Designing an antibody Fv against translation initiation factor IF-1

How can a binder cover oily side chains that lie among charged and polar ones? That is the problem posed by this site on translation initiation factor IF-1 from Verrucomicrobiota, where strands and loops mix both kinds of chemistry. All structures and binding effects described here are inferred by computation, and none has been measured.

Target: MAREDAIKAEGSVVEALPNTVYRVELANGHQVMAHFKRRAMAREIRLVPGDKVILEMTPFDLSTGCIIWNQEKV

Starting design: VH: QVQLVESGGGVVQPGRSLRLSCAASGFTLDYSMIHWVRQAPGKGLEWVAVMIFLIDTTDYVDSVKGRFTISRDNSKNTLYLQMNRLRAEDTAVYYCAREEYNYDYSSGRYILRPTDVWGQGTTVTVSS VL: DIQMTQSPSSLSASVGDRVTITCRASQGVSNYLGWYQQKPGKAPKRLIYAASNLESGVPSRFSGSGSGTEFTLTISSVQPEDFVTYYCLQLRSAQPTFGGGTKVEIK

Predicted complex (target, then binder):
């Protein structure tokens, strides 16, 4: 699959929400409701405020996304 | 009235730089997705780059990555395409084109709406 | 990236003919496909969005159909002003791609 099928955006976790959903804030303050793309990661990883993520999004709805990468806040 | 106007085209030698402008009127860029699209003489349309203002993200066609950069001046409601190390194959009419995101209060989502706003184009010629 | 194969590259027609133009995507693009008309020396104009929705102000002789990978623009009865170039554009991905274009020429 070509990398251009989806948009990549960096952000930080602001809030953990029910059903393994996270509120993620981008550098410009835009907030995105996101969940892990892979179920295995969703089961094994619990993000906290400040954790960095990369979101995969579609150009037609920028209010939701999938988390494809994360790093703990140092 | 919603309008886009490109400017900054001209004739330049290979290896030189040029900066195109895309000035918006009748709307602000904040909720826009602006594309740069080019058309070489006698050829078809080629997508070049995109700026997605809502998430502050850009992307480029491979042939221009590392050479072209989008920037903006919100006080002038203007988007720029900085074109460095120009090549003969960059010769084209350059258009900017808008699509708009609308916030839907019932769903809480920013949804891309099908709006067709194009500028009239600005011509870039790269020749020795 | 998603390749768009547009056919034919050109065609000849008489006023009143039914004209059909096809685009095929290398991957599914759902209904995120637009059809554009371009007159010489002018910017492109959107005719159809979301594969089948007619843009406001576009004559009803234009229609679009298809989903996934196969899409068709139809002009039911071509008029003198329709002898111009048409492009499809996929918008499913962050890097949109145009078809190669179809020039409709008067016979």
């Amino acid at each position: 699959m070509a990398r251009e099928d989806a948009i990549k955006a960096e952000g930080s976790v602001v809030e953990a929400l029910p059903n393994t959903v996270y509120r993620v804030e981008l550098a410009n303050g835009h907030q995105v409701m996101a969940h892990f793309k892979r179920r295995a990661m969703a089961r094994e990883i619990r993000l906290v405020p400040g954790d960095k993520v990369i979101l995969e999004m579609t150009p037609f709805d920028l209010s939701t996304g999938c988390i494809i990468w994360n790093q703990e806040k140092v | 009235q919603v309008q886009l106007v490109e400017s900054g085209g001209g004739v330049v030698q290979p290896g030189r730089s040029l900066r195109l402008s895309c000035a918006a009127s009748g709307f602000t860029l904040d909720y826009s997705m602006i594309h740069w699209v080019r058309q070489a003489p006698g050829k078809g349309l080629e997508w070049v780059a995109v700026m997605i203002f809502l998430i502050d993200t850009t992307d480029y066609v491979d042939s221009v990555k590392g050479r072209f950069t989008i920037s903006r001046d919100n006080s002038k409601n203007t988007l720029y395409l900085q074109m460095n190390r120009l090549r003969a194959e960059d010769t084209a009419v350059y258009y900017c084109a808008r699509e708009e995101y609308n916030y839907d209060y019932s769903s809480g989502r920013y949804i891309l709406r099908p709006t067709d706003v194009w500028g009239q184009g600005t011509t870039v010629t790269v020749s020795s | 990236d998603i390749q768009m194969t547009q056919s034919p590259s050109s065609l000849s027609a008489s006023v009143g003919d039914r004209v059909t133009i096809t685009c095929r995507a290398s991957q599914g693009v759902s209904n995120y496909l637009g059809w554009y008309q371009q007159k010489p020396g002018k910017a492109p104009k959107r005719l159809i969005y979301a594969a089948s929705n007619l843009e406001s102000g576009v004559p009803s002789r234009f229609s679009g159909s298809g989903s996934g990978t196969e899409f068709t623009l139809t002009i039911s009865s071509v008029q003198p002003e329709d002898f111009v170039t048409y492009y499809c554009l996929q918008l499913r991905s962050a890097q949109p791609t145009f078809g190669g274009g179809t020039k409709v020429e008067i016979k």

Numbering is sequential along each chain. Binder residues carry VH or VL, and residues without either label are the target's. At the start, CDR-H3 grips the loop from Pro59 to Ser63, while CDR-H2 covers Ile7, Leu26, His30, Met57 and Leu62. The VL chain reaches Asp5, Ile7 and Phe60. Each step is compared with the baseline, the best design up to that point.

Step 1. What does VH Tyr110Trp + Ile111Leu do in CDR-H3?

Result: The pair is predicted to strengthen binding and becomes the baseline. VH Trp110 keeps the tyrosine's backbone hydrogen bonds to Leu62 and Ser63, though contact with His30 is absent from this model. VH Leu111 rests against Asp61, as isoleucine did. The larger ring or the shifted branch may fit better, but the contacts do not explain the gain.

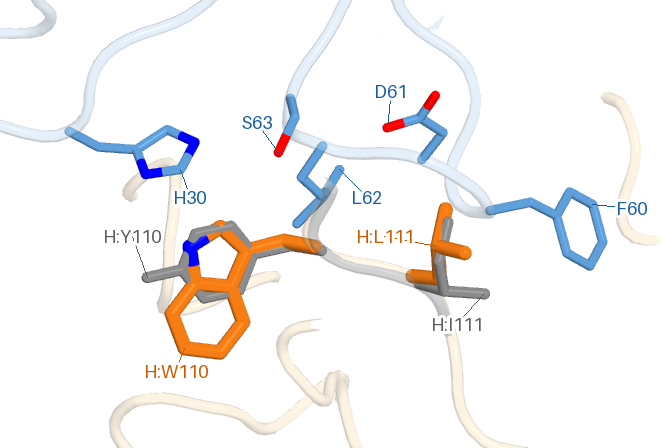
VH Tyr110Trp + Ile111Leu near target His30 and Phe60 to Ser63, with old side chains gray, new ones orange and target residues blue. Throughout, dashed lines are the polar contacts of just the one model drawn; the text goes by what most predictions agree on, which may be fewer bonds.

Step 2. How does VH Thr57Arg + Glu99His, in CDR-H2 and CDR-H3, compare?

Result: Predicted affinity decreases, so the baseline stays. VH Thr57 only grazes Ile7, Lys8 and Ala9, whereas arginine forms a hydrogen bond to the Lys8 backbone. VH position 99 has no lasting target contact in either form. Elsewhere, VH Ile55 loses Met57 and VL Arg92 loses Arg3, and these losses may outweigh the new bond.

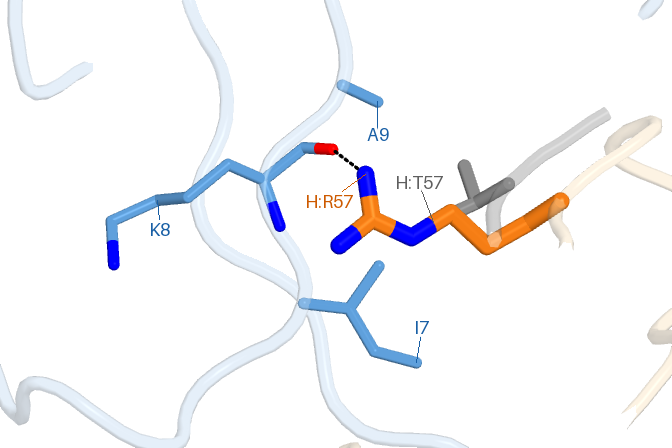
VH Thr57Arg beside target Ile7, Lys8 and Ala9.

Step 3. What follows from VH Ile52Val + VL Ala94Val, in CDR-H2 and CDR-L3?

Result: This variant is predicted to bind far more weakly and is discarded. Both original residues touch Ile7, and VL Ala94 also shares a backbone hydrogen bond with Asp5. Shrinking one side chain while enlarging the other may spoil the fit around Ile7, but the complex is too uncertain to show new contacts.

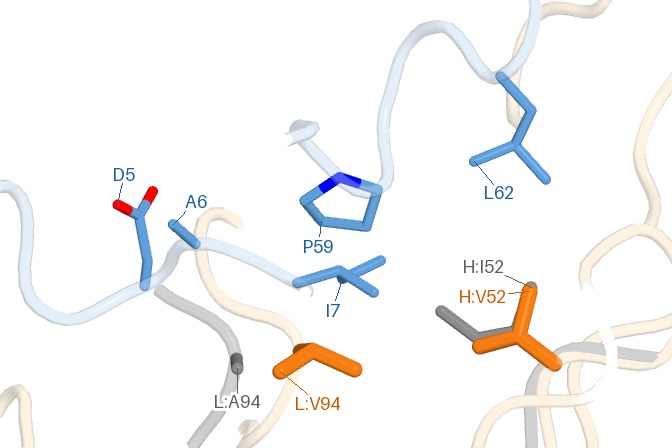
VH Ile52Val + VL Ala94Val with target Asp5, Ala6, Ile7, Pro59 and Leu62.

Step 4. What about VH Phe53Lys + VL Arg92His, in the same two loops?

Result: Predicted affinity decreases sharply, and neither edit is kept. VH Phe53 merely brushes Asn28, while VL Arg92 lies against Arg3, positive charge beside positive charge. Histidine should ease that repulsion, but lysine replaces a ring that may support CDR-H2. With no reliable model, either edit could be responsible.

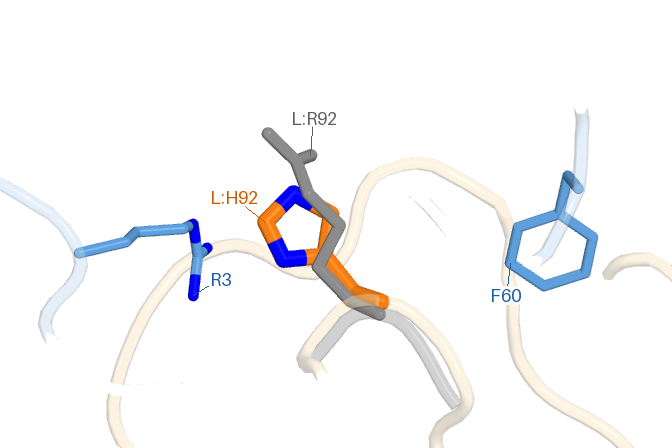
VL Arg92His overlaid on the baseline's pose, near target Arg3 and Phe60.

Step 5. What does VL Ala94Ile do alone?

Result: Predicted affinity is essentially unchanged, so alanine stays. Isoleucine preserves both the backbone bond to Asp5 and the contact with Ile7. VH Ile55 gains a contact with Ile7, while VL Arg92 loses Arg3. Since a branched side chain fits here, VH Ile52Val becomes the likelier cause of the loss in step 3, although it is never tested alone.

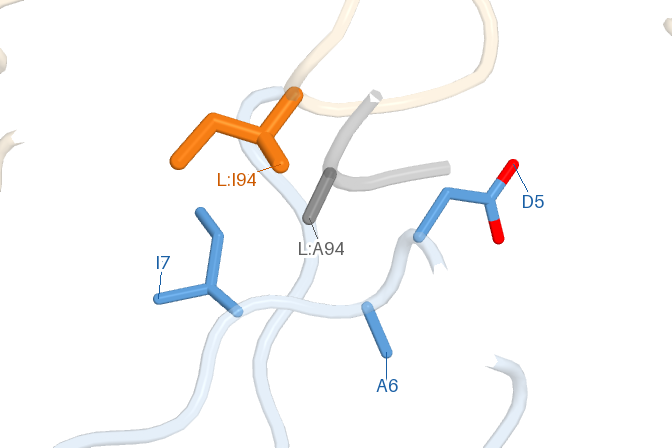
VL Ala94Ile beside target Asp5, Ala6 and Ile7.

Step 6. How does CDR-H3 respond to VH Arg109Asn + Leu112Phe?

Result: The edits are predicted to weaken binding greatly and are dropped. VH Arg109 forms a salt bridge with Asp61 and touches Ser63. VH Leu112 lies against Phe60, with a hydrogen bond joining their backbones. Neutral asparagine cannot make the salt bridge, and phenylalanine may crowd Phe60, but no dependable structure emerges to check either idea.

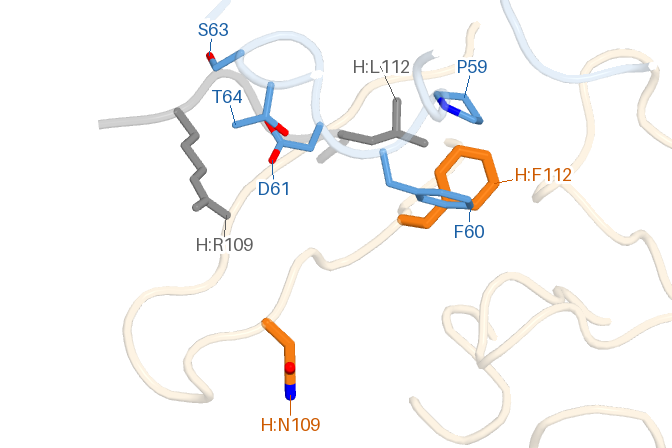
VH Arg109Asn + Leu112Phe overlaid on the baseline's pose, beside target Pro59 to Thr64.

Step 7. What is the effect of VH Arg109Glu + VL Tyr32Trp, in CDR-H3 and CDR-L1?

Result: Predicted affinity decreases steeply, leaving the baseline in place. Glutamate would put a negative charge where arginine pairs with Asp61, and tryptophan enlarges the ring that meets Phe60. The docking is uncertain. Steps 6 and 7 both remove the salt bridge, which suggests it matters, though each includes a second edit.

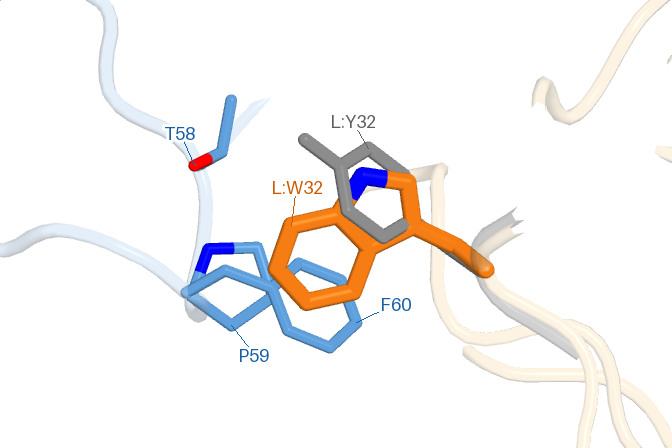
VL Tyr32Trp overlaid on the baseline's pose, near target Thr58, Pro59 and Phe60.

Step 8. How does VH Ile52Lys + VL Val29Gln, in CDR-H2 and CDR-L1, fare?

Result: The design is predicted to bind much more weakly and is set aside, with no trustworthy placement on the target. Lysine brings charge to a position that touches nonpolar Ile7, which is probably costly. VL Val29 has no persistent target contact, but glutamine there could disturb its own loop.

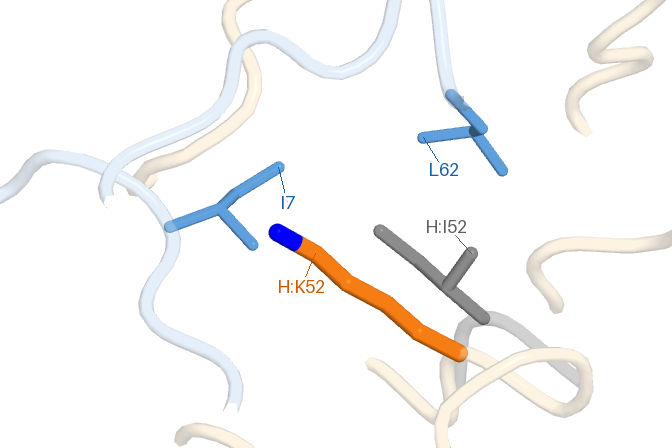
VH Ile52Lys overlaid on the baseline's pose, near target Ile7 and Leu62.

Step 9. What does VL Tyr32Arg + Arg92Leu do in CDR-L1 and CDR-L3?

Result: Predicted affinity increases, and both edits join the baseline. VL Arg32 takes over the tyrosine's contact with Phe60, and arginine's flat, charged end is well suited to an aromatic face. VL Leu92 removes the like charge beside Arg3 and lightly touches Pro59 and Phe60. Either change could help, and their shares cannot be separated.

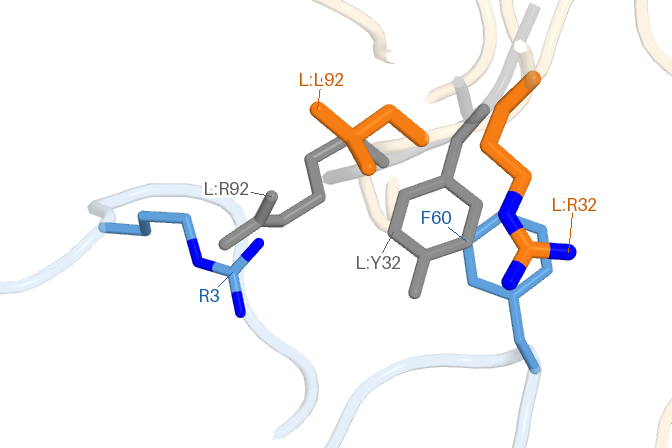
VL Tyr32Arg + Arg92Leu with target Arg3 and Phe60.

Step 10. What happens with VH Phe53Tyr + Trp110Glu, in CDR-H2 and CDR-H3?

Result: The pair is predicted to weaken binding severely and is not adopted. In the current baseline, VH Trp110 leans on His30 as well as bonding to Leu62 and Ser63. Glutamate exchanges that broad ring for a charge, a larger change than adding a hydroxyl to VH Phe53. It is the likelier cause, though the model is too uncertain to tell.

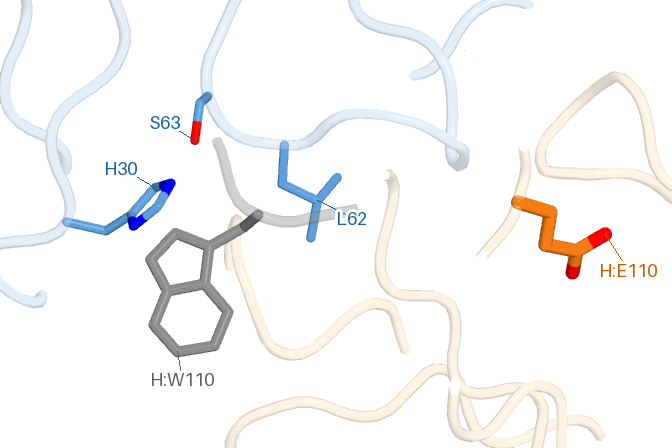
VH Trp110Glu overlaid on the baseline's pose, near target His30, Leu62 and Ser63.

Step 11. How does VL Arg32Phe compare?

Result: This single edit is predicted to weaken binding greatly, so arginine stays. The complex can no longer be modelled reliably, even though phenylalanine might seem a natural partner for Phe60. Tyrosine and arginine both make that contact and both have polar tips, which the position may need. However, tyrosine is seen only alongside VL Arg92, so the comparison is imperfect.

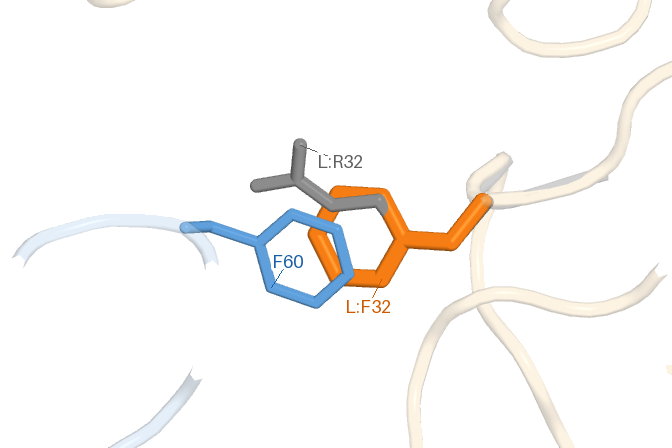
VL Arg32Phe overlaid on the baseline's pose, beside target Phe60.

Step 12. What comes of VL Ala94Asp?

Result: The variant is predicted to bind far more weakly and is rejected, with no credible binding geometry. Alanine and isoleucine both touch Ile7 while their backbones bond to Asp5. Aspartate would set a negative charge against a nonpolar side chain and near another acid, so charge probably matters more than size here.

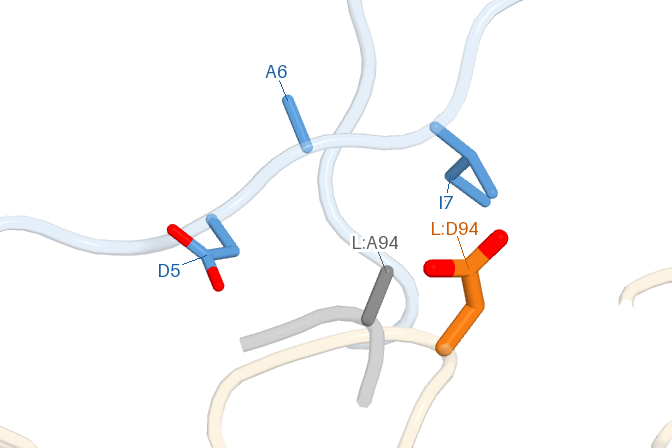
VL Ala94Asp beside target Asp5, Ala6 and Ile7.

Step 13. What does VH Leu54Ile + Tyr101Asn do in CDR-H2 and CDR-H3?

Result: Predicted affinity decreases by a wide margin, and the baseline holds. VH Leu54 touches His30 and Leu62 and bonds to Asn28 through its backbone. VH Tyr101 covers Pro59 and Leu62 and hydrogen-bonds to the Pro59 backbone. Asparagine is probably too short to do both jobs, and isoleucine's branching may strain CDR-H2. The uncertain structure cannot distinguish these effects.

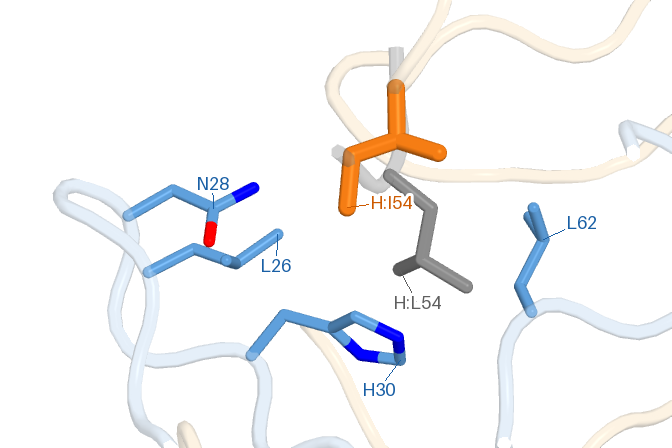
VH Leu54Ile among target Leu26, Asn28, His30 and Leu62.

Step 14. What is the outcome of VH Thr57Ile?

Result: The design is predicted to bind more tightly and becomes the baseline. VH Thr57 by now rests against Ile7, and isoleucine keeps that contact while VH Ile52 loses it. Replacing a hydroxyl with hydrocarbon plausibly gives Ile7 a better nonpolar partner. This also fits step 2, where the variant carrying arginine here fares worse.

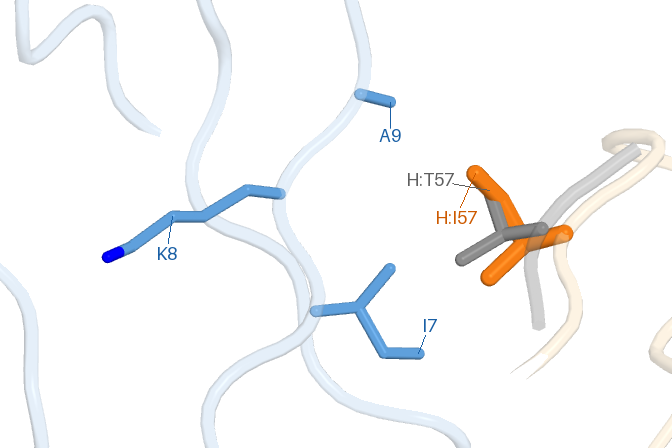
VH Thr57Ile beside target Ile7, Lys8 and Ala9.

Step 15. How does VH Tyr31Asn + Pro114Asn, in CDR-H1 and CDR-H3, perform?

Result: Together the edits are predicted to strengthen binding, and both are carried forward. Neither position makes a sustained target contact before or after, and VH Leu54 loses its contact with His30. The contacts therefore leave the gain unexplained, although a change in loop shape or flexibility is possible.

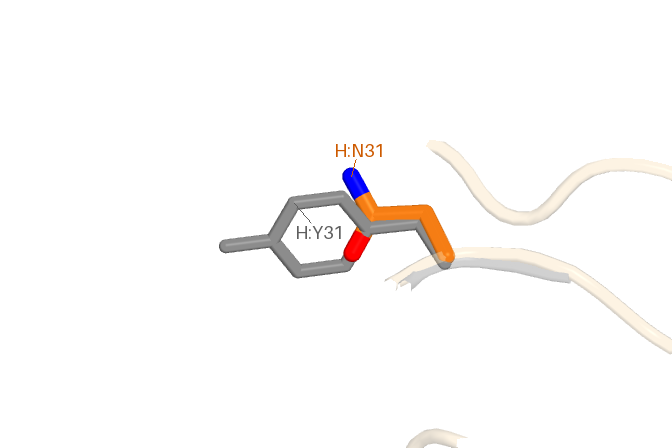
VH Tyr31Asn, with no target residue close enough to be drawn.

Step 16. What does VH Leu29Ile do in CDR-H1?

Result: Predicted affinity stays about level, and leucine is retained. Neither side chain consistently reaches the target, so exchanging these similar nonpolar residues probably leaves the interface alone.

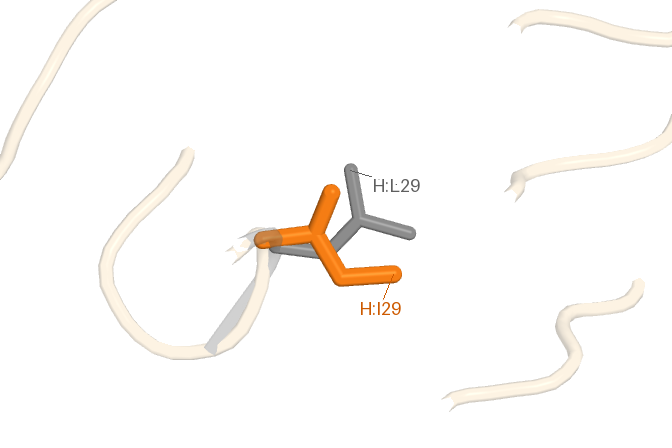
VH Leu29Ile, with no target residue near enough to appear.

Step 17. What follows from VH Trp110Arg?

Result: Predicted affinity decreases drastically, so tryptophan remains. No reliable complex is obtained. Arginine could in principle make the same backbone bonds to Leu62 and Ser63, so the loss points to the side chain. Tyrosine and tryptophan both support the interface, while both charged variants lose it, suggesting that an aromatic ring beside His30 helps seat the loop.

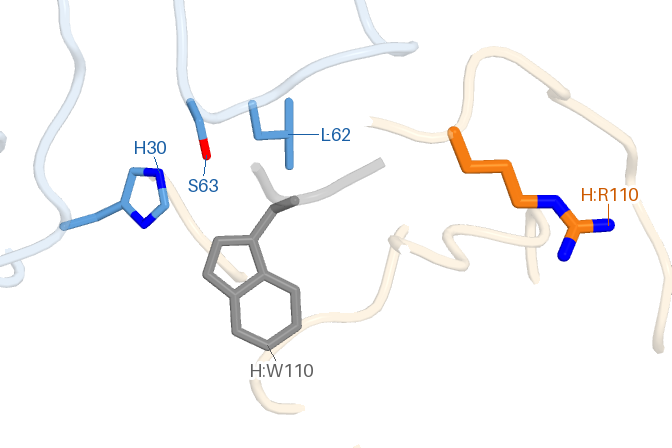
VH Trp110Arg overlaid on the baseline's pose, near target His30, Leu62 and Ser63.

The best design overall is the one from step 15, carrying VH Tyr31Asn + Thr57Ile + Tyr110Trp + Ile111Leu + Pro114Asn and VL Tyr32Arg + Arg92Leu. It is predicted to bind far more tightly than the starting design, and its interface is modelled with confidence.

Final design: VH: QVQLVESGGGVVQPGRSLRLSCAASGFTLDNSMIHWVRQAPGKGLEWVAVMIFLIDITDYVDSVKGRFTISRDNSKNTLYLQMNRLRAEDTAVYYCAREEYNYDYSSGRWLLRNTDVWGQGTTVTVSS VL: DIQMTQSPSSLSASVGDRVTITCRASQGVSNRLGWYQQKPGKAPKRLIYAASNLESGVPSRFSGSGSGTEFTLTISSVQPEDFVTYYCLQLLSAQPTFGGGTKVEIK

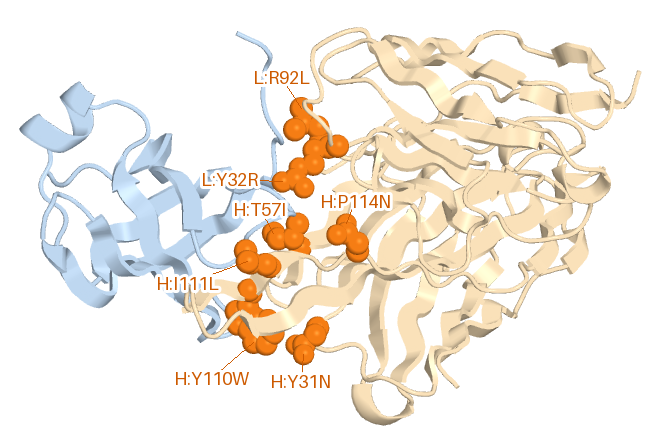
The whole final complex, with the target pale blue, the binder pale orange and side chains that differ from the start as orange spheres.

What does this target want from a binder? Along the loop from Pro59 to Ser63, the predictions favor backbone hydrogen bonds from VH positions 110 and 112, an aromatic ring at VH 110, VH Tyr101 over Pro59 and VH Arg109 paired with Asp61. Near Phe60, they favor VL Arg32 together with neutral VL Leu92, which avoids repelling Arg3. Across Ile7, Leu26, His30 and Leu62, they favor nonpolar cover from VH Leu54, Ile55 and Ile57, with alanine or isoleucine at VL 94.

Single edits argue against aspartate at VL 94, phenylalanine at VL 32 and arginine at VH 110. Paired edits give less certain grounds for leaving VH Ile52, Phe53, Leu54, Tyr101, Arg109 and Leu112 alone. Overall, the predictions favor keeping charge off the nonpolar contacts and placing it where an opposite charge or a suitable ring can meet it.